# Reading a minibinder interface on dUTPase

The target is deoxyuridine 5'-triphosphate nucleotidohydrolase (dUTPase) from Actinomycetota: MLDPDLLPPSYARAGDAGADLRARHDVVLAPGERALVDTGVAVAVPQGHVGLVHPRSGLAVKHGITVVNAPGTVDSGYRGELKVCLLNTDARESYTVRRGERIAQLVIQPVVTARFVPSDELDDSERGERGFGSSGTH

The starting design is an 84-residue minibinder: MWKEFIKDVAKENGVPYLAKWILEDEDGEEIIIAVLLPEASSVEEAKELLDEYYDEYGVEDDNGPSLAVIDENDEVKEYKRKKR

Folding the sequences together gives this model.
């Protein structure tokens, strides 16, 4: 009767840094294979914050499963389903992700917006060099 | 608001039935979590899925999930579980 698709991300214990994300469907990862795995969850990340999708240490250590774009960035305006791109780094063994299995963790944290100030002193030099890249044009 | 978030999620993902939680941080800012219910084809089916969650976890407080449904007029209806 338990339906894993209804489980929200949760901080299972006090002090946990991340909430668990679970797979919405089964997927087999052959050696070296990657797959995009749905989680069934969307999160409204508050302004001034970012969501970060990290691998689970257990999957990484025991099975060589990682998240290709870790940490996956979830902007405060994102409204899509969270999806996790898993990669099986094992050279020989497949891994079967089961529906409801914890596959990643979501951390929501404050983030600052940097202000980048262009340098006028570098502008002419960079424009000239940028036209030819690093091909030796001086 | 959570209703605008829910409408955006439903539209982006093509799923008009969602379970939602509203959590608060220390400053009272809301964190809204939506779980897509693509298996539901009616409000009644979506309610059954929500009932299964409450039964499994024995949720007895008001912080459990509610059902959000996008109707044909693109408006959000909320259904809270009252069975204890």
């Amino acid at each position: 009767m338990l339906d894993p698709d209804l489980l929200p991300p949760s901080y299972a214990r006090a002090g946990d840094a991340g909430a668990d994300l679970r797979a919405r469907h089964d997927v087999v990862l052959a050696p070296g294979e990657r797959a995009l795995v749905d989680t069934g969850v969307a999160v409204a990340v508050p302004q001034g914050h970012v969501g970060l999708v990290h691998p689970r240490s257990g999957l990484a250590v025991k099975h060589g499963i990682t998240v290709v774009n870790a940490p996956g960035t979830v902007d405060s305006g994102y409204r899509g389903e969270l999806k996790v791109c898993l990669l099986n780094t094992d050279a020989r063994e497949s891994y079967t992700v089961r529906r409801g299995e914890r596959i990643a963790q979501l951390v929501i944290q404050p983030v600052v917006t940097a202000r980048f100030v262009p340098s006028d002193e570098l502008d002419d030099s960079e424009r000239g060099e940028r036209g030819f890249g690093s091909s030796g044009t001086h | 608001m959570w209703k605008e978030f829910i409408k955006d999620v439903a539209k982006e993902n093509g799923v008009p039935y969602l379970a939602k939680w509203i959590l608060e941080d220390e400053d009272g800012e809301e964190i809204i979590i939506a779980v897509l219910l693509p298996e539901a084809s009616s409000v009644e089916e979506a309610k059954e899925l929500l009932d299964e969650y409450y039964d499994e976890y024995g949720v007895e407080d008001d912080n459990g999930p509610s059902l959000a449904v996008i109707d044909e007029n693109d408006e959000v209806k909320e259904y809270k579980r009252k069975k204890r």

The site centers on the target's strand from Val41 to Ala44. The binder's second strand pairs with it through backbone hydrogen bonds, from binder Ile32, Ala34 and Leu36 to target Ala44, Ala42 and Gly40. On one side, the binder's first helix lies against the target loop from Arg79 to Glu81. On the other, its second helix meets the target's N-terminal stretch, rich in leucine and proline.

None of these binders has been made or assayed, so every structure and outcome here is a prediction. Each step modifies the reference, meaning the best design so far, and is compared with it.

## The paired strand and its flanking helices

Step 1 changes Ile33→Gln in the binder's second strand, where the isoleucine rests on target Pro9. The design ranks lower, and Ile33 stays. Glutamine still reaches target Pro9 and adds Val43, but both are nonpolar, so its amide probably gives up water without finding a hydrogen-bond partner.

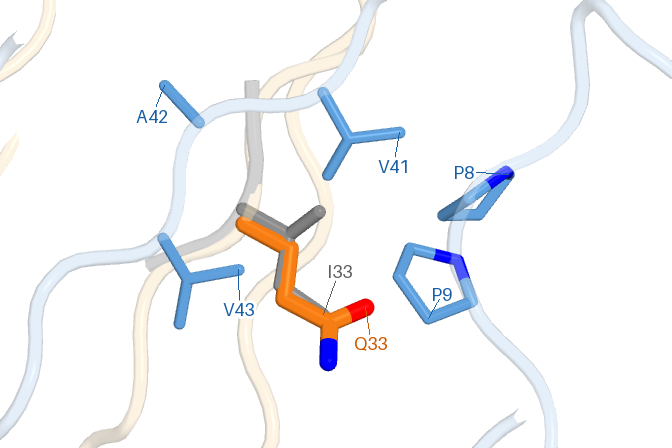
Ile33→Gln near target Pro9 and Val43, with the old side chain gray, the new one orange and target residues blue. Dashes in these pictures mark polar contacts in a single prediction; the discussion ignores those that don't recur across predictions.

In the first helix, binder Glu12 lies against target Arg79, and step 2 tries Glu12→Tyr. Predicted binding is essentially unchanged, so the glutamate remains. The ring touches target Arg79 and Gly80, perhaps just trading one reasonable arginine partner for another.

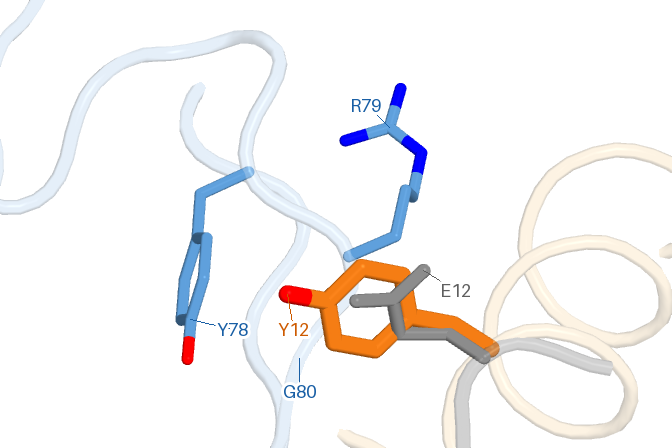
Glu12→Tyr beside target Arg79 and Gly80.

Step 3 combines Ala34→Ser, Glu39→Ser, Leu49→Lys and Glu52→Asp. Of these binder residues, Ala34 pairs with target Ala42, Glu52 grazes target Met1, and the others have no steady contact. The set is predicted to impair binding and is dropped. Yet Ser34 adds a hydrogen bond to the target's Ala42 backbone, Ser39 bonds to target Asp5, and Lys49 forms salt bridges with target Asp3 and Asp5. Such polar bonds may not repay the cost of displacing water, though no single change can be blamed.

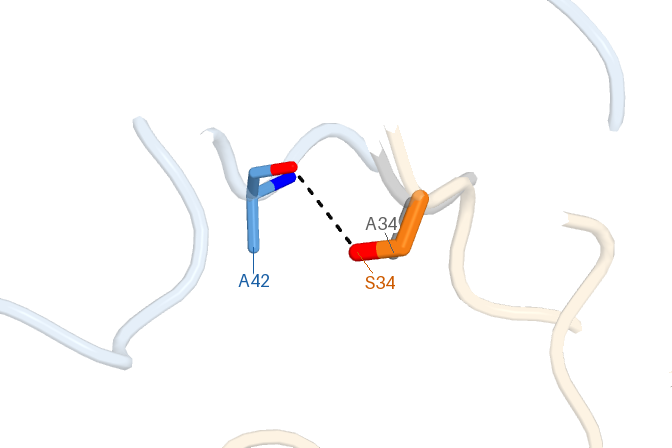
Ala34→Ser next to target Ala42.

Step 4 makes Ala34→Met alone, at that same backbone pairing with target Ala42. It ranks about level with the reference, which keeps alanine. Methionine preserves the pairing and covers target Ala42, Val43 and Ala44, while binder Phe5 loses the first two. The two side chains may be competing for one surface.

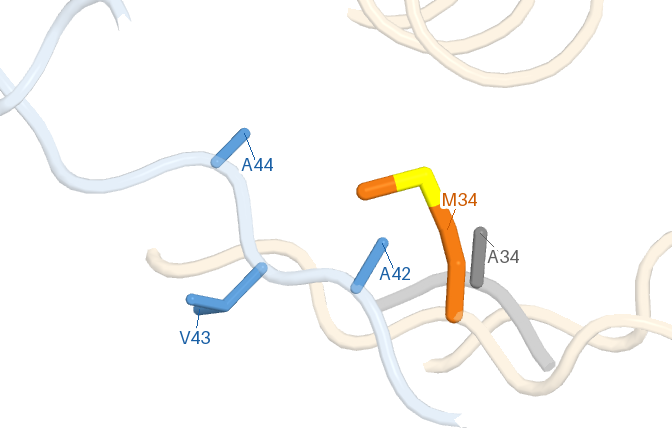
Ala34→Met along target Ala42, Val43 and Ala44.

Binder Tyr53, in the second helix, only brushes target Leu6 and Leu7. With Tyr53→His in step 5, predicted binding is reduced, and tyrosine is retained. Histidine contacts target Leu2 and Asp3, hydrogen-bonding to the latter's backbone. The larger tyrosine ring may suit this leucine-rich patch better, or help support the binder's own fold.

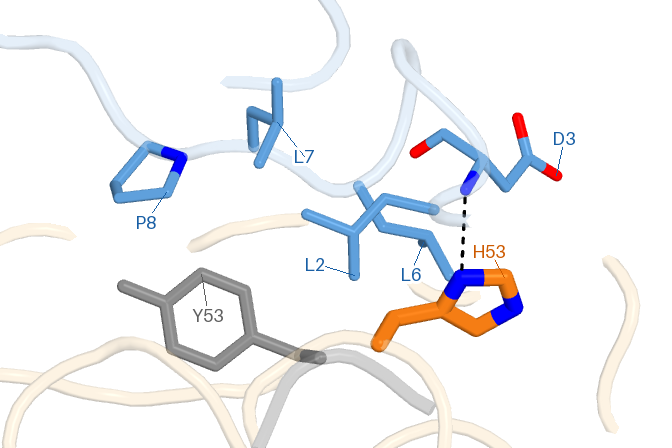
Tyr53→His among target Leu2, Asp3, Leu6 and Leu7.

## The end of the strand and the following loop

Step 6 introduces Leu37→Phe at a binder loop position with no lasting target contact. The ranking hardly moves, and leucine stays. Phenylalanine finds no partner either, which probably explains the indifference.

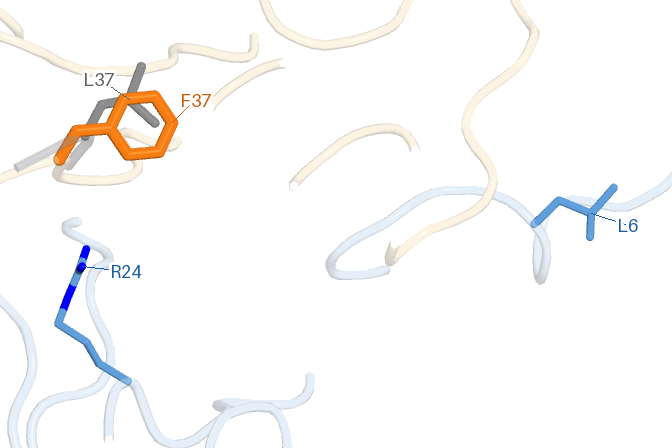
Leu37→Phe, with target Leu6 and Arg24.

Next door, binder Leu36 bonds to target Gly40 through its backbone and leans on target Glu81. Step 7 makes Leu36→Gln. The design ranks far lower and is set aside. Its placement on the target is too uncertain to read contacts from. Glutamine has the same backbone groups, so the leucine side chain probably matters, perhaps by shielding the pairing or holding the strand in place.

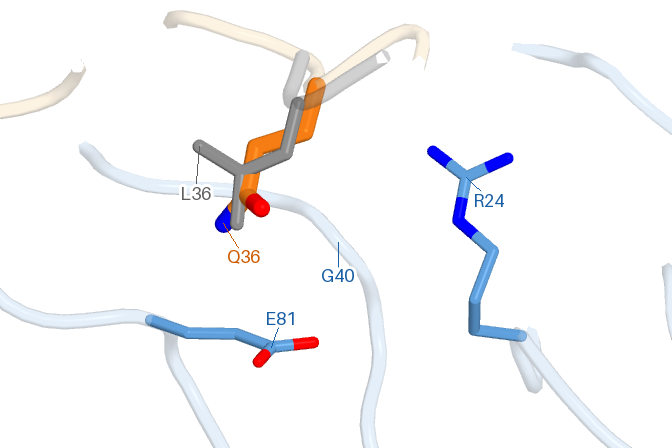
Leu36→Gln, with target Arg24, Gly40 and Glu81.

Step 8 brings together Glu30→Arg, Leu37→Tyr, Glu39→Trp and Glu56→Asp. Beforehand, binder Glu30 skims target Pro46, binder Glu56 touches target Leu2, and the two loop residues make no steady contact. Predicted binding is sharply reduced, and none of the changes is kept. Again no reliable bound arrangement emerges, so contacts cannot explain the loss or assign it to one change.

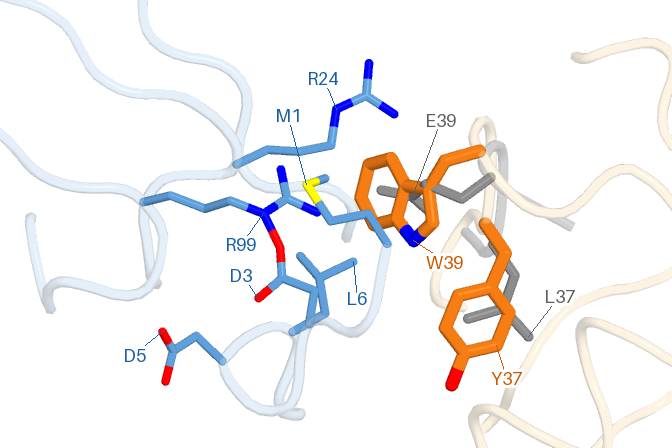
Glu39→Trp and Leu37→Tyr, with target Asp5, Leu6, Arg24 and Arg99.

## The first helix and first strand

Binder Phe5 reaches from the first helix across target Ala42, Val43, Ala44 and Arg79. Step 9 replaces it, Phe5→Val. This is predicted to improve binding, and the design becomes the reference. Valine touches only target Arg79, while binder Asp8 loses its salt bridge to that arginine and binder Ile32 stops resting against target Ala44. These losses do not explain a gain. One possibility is that the ring crowds the space between the helix and the target strand.

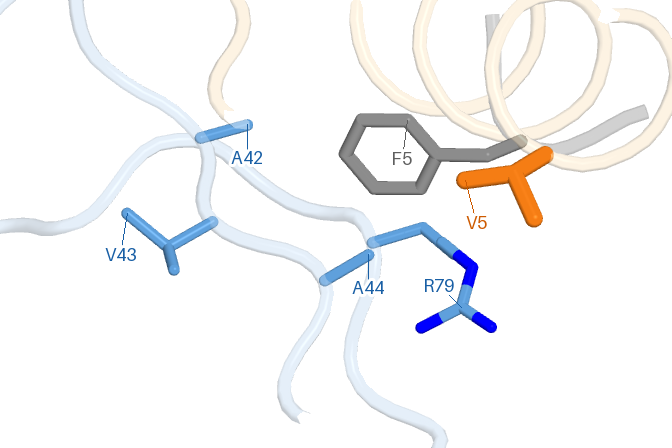
Phe5→Val facing target Ala42, Val43, Ala44 and Arg79.

Step 10 tests Ala19→Glu in the binder's first strand, where alanine lightly touches target Leu6. Predicted binding holds about steady, and Ala19 stays. Glutamate makes no lasting contact and may simply face water. Binder Leu36 loses a backbone hydrogen bond to target Arg24, and binder Tyr53 leaves target Leu6, without evident cost.

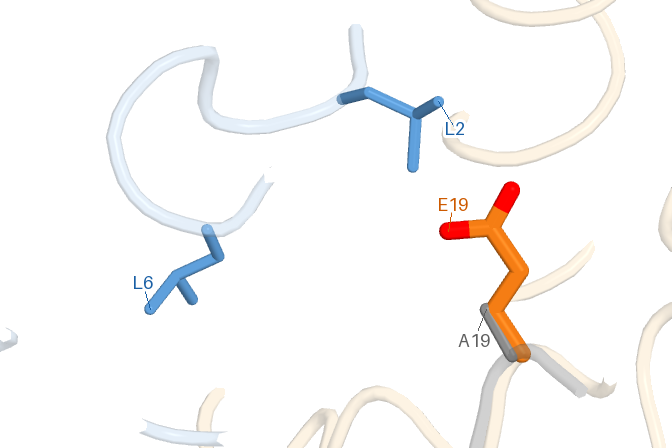
Ala19→Glu near target Leu2 and Leu6.

Step 11 makes Val5→Met, Trp21→Leu, Ile33→Leu and Leu49→Tyr. In the reference, binder Val5 touches target Arg79, binder Trp21 covers target Leu6 and Pro8, and binder Ile33 meets target Pro9 and Val43. Binder Leu49 grazes the target's N-terminal stretch. The combination ranks lower and is discarded. Met5 shifts to target Ala44 and Tyr49 reaches target Met1, while Leu21 only skims target Pro9 and Leu33 keeps just target Val43. Thinner coverage of the two prolines is a plausible cause, though it is not isolated.

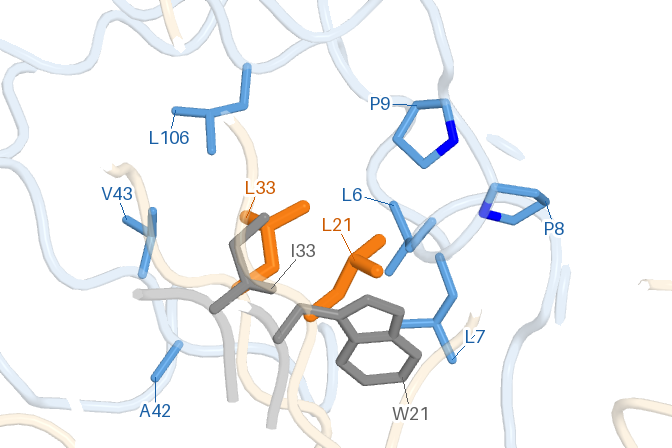
Ile33→Leu and Trp21→Leu around target Leu6, Pro8, Pro9 and Val43.

Further along the first strand, binder Asp25 hydrogen-bonds to target His49 in the current reference. Step 12 makes Asp25→Ala. Predicted binding is improved, and Ala25 joins Val5 in the new reference. Alanine has no steady target contact, but binder Asp27 now bonds to the histidine. That loop aspartate may be a better-placed partner, and removing a nearby negative charge may help it settle.

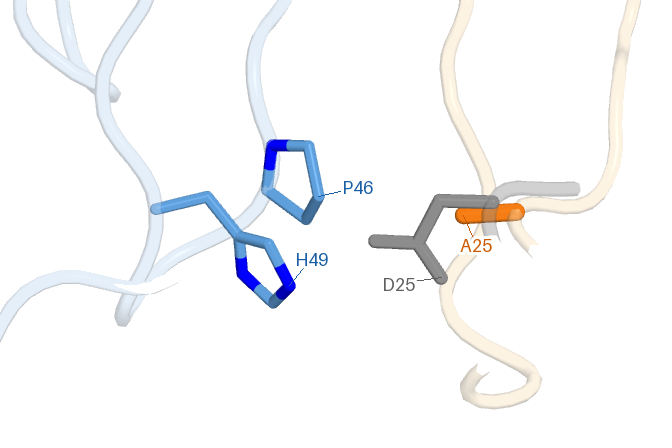
Asp25→Ala near target Pro46 and His49.

## The paired strand and its surroundings

Step 13 repeats Ala34→Met, now with Val5 and Ala25 present; the alanine still pairs with target Ala42. The result ranks about the same and is not adopted. Methionine again covers target Ala42 to Ala44, and binder Ile32 regains side-chain contact with target Ala44. Competition with Phe5 therefore cannot be the whole explanation for step 4. This extra coverage seems to be worth little.

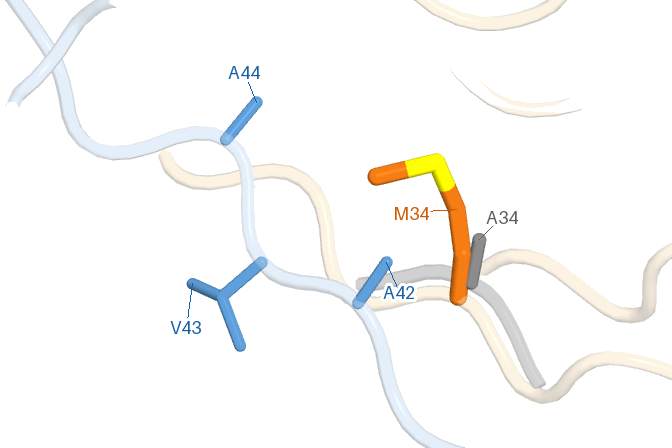
Ala34→Met over target Ala42, Val43 and Ala44.

Step 14 combines Val9→Gln, Trp21→Phe, Ile32→Leu and Pro38→Glu. Binder Val9 sits on target Ala42 and Arg79, and binder Trp21 on target Pro8. Binder Ile32 pairs with target Ala44, and binder Pro38 rests against target Arg24. The design ranks far lower, so the reference stands. Leu32 keeps the pairing, Gln9 bonds to the target's Arg79 backbone, and Glu38 forms salt bridges with target Arg24 and Arg99. However, Phe21 has no steady contact, and binder Asp8, Glu12 and Asn13 all lose their hold on target Arg79. A displaced first helix may outweigh the new bonds, though the responsible change is unknown.

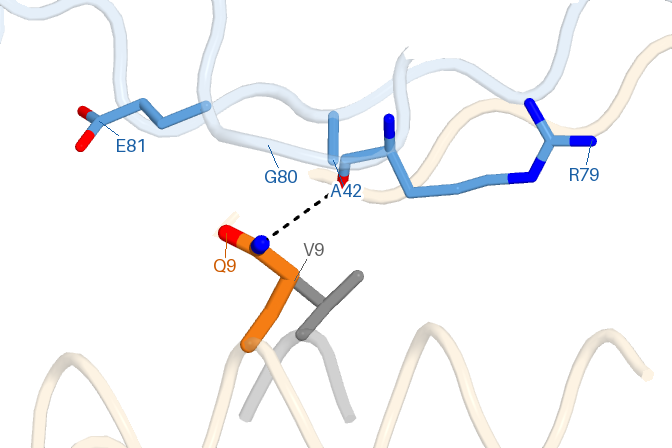
Val9→Gln near target Ala42, Arg79, Gly80 and Glu81, with the old binder overlaid on the new pose.

Step 15 makes Met1→Ser, Ala34→Met, Ala46→Gly and Pro65→Gly. Of these binder residues, only Ala34 contacts the target steadily, through its pairing with target Ala42. The set is predicted to improve binding, and all four changes enter the reference. Met34 covers target Ala42 and Val43, binder Val5 and Ile32 lie against target Ala44, and binder Glu39 no longer sits near the like-charged target Asp5. The other three new residues make no steady contact, so any effect of theirs is probably indirect, through the binder's shape.

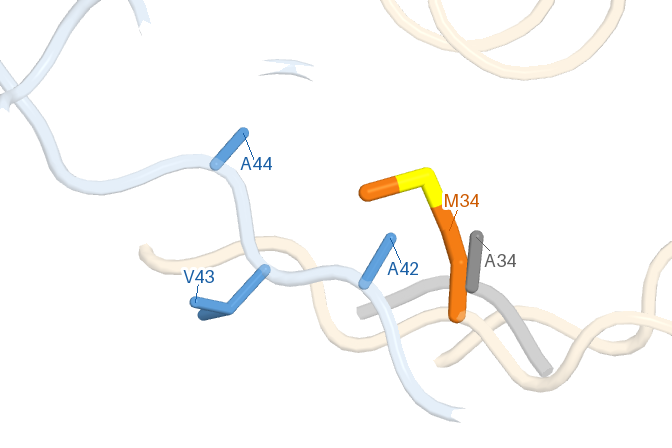
Ala34→Met, with target Ala42, Val43 and Ala44.

Step 16 applies Met34→Ala, removing the binder side chain that covers target Ala42 and Val43. Predicted binding is about unchanged, and the reference keeps methionine. The backbone pairing survives, although binder Val5 and Ile32 lose their side-chain contacts with target Ala44. The previous gain thus appears to come from one or more of the binder's Ser1, Gly46 and Gly65.

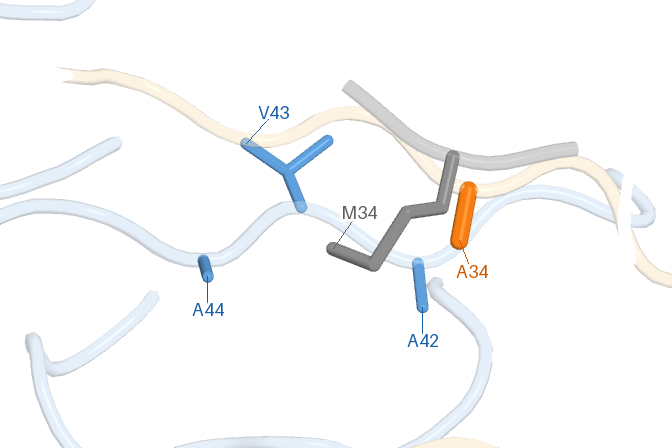
Met34→Ala beside target Ala42, Val43 and Ala44.

## The whole interface

The best design is that of step 15, carrying Met1→Ser, Phe5→Val, Asp25→Ala, Ala34→Met, Ala46→Gly and Pro65→Gly. It ranks far higher than the start, and its interface is predicted with confidence.

Its sequence is: SWKEVIKDVAKENGVPYLAKWILEAEDGEEIIIMVLLPEASSVEEGKELLDEYYDEYGVEDDNGGSLAVIDENDEVKEYKRKKR

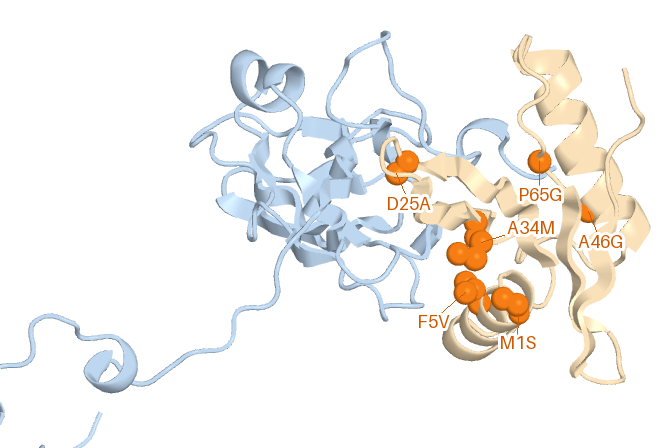
The final complex, with the target pale blue, the binder pale orange and side chains that differ from the start as orange spheres.

The predictions favor a binder strand whose positions 32, 34 and 36 pair with target Ala44, Ala42 and Gly40. Along it, they favor leucine at 36 and isoleucine at 33, and accept either alanine or methionine at 34. In the binder's first helix, valine is preferred to phenylalanine at 5, while Val9 and Asn13 help hold the target's Arg79 loop. Binder Trp21 and Tyr53 supply aromatic surfaces for the target's N-terminal prolines and leucines, although the evidence for Trp21 comes only from combined changes. Near target His49, the favored arrangement is alanine at binder position 25, with Asp27 providing the hydrogen bond.

The predictions argue against glutamine at binder positions 33 and 36, histidine at 53, and sets of changes that loosen the first helix from target Arg79. Added salt bridges or broader contact alone are no assurance of better predicted binding at this site.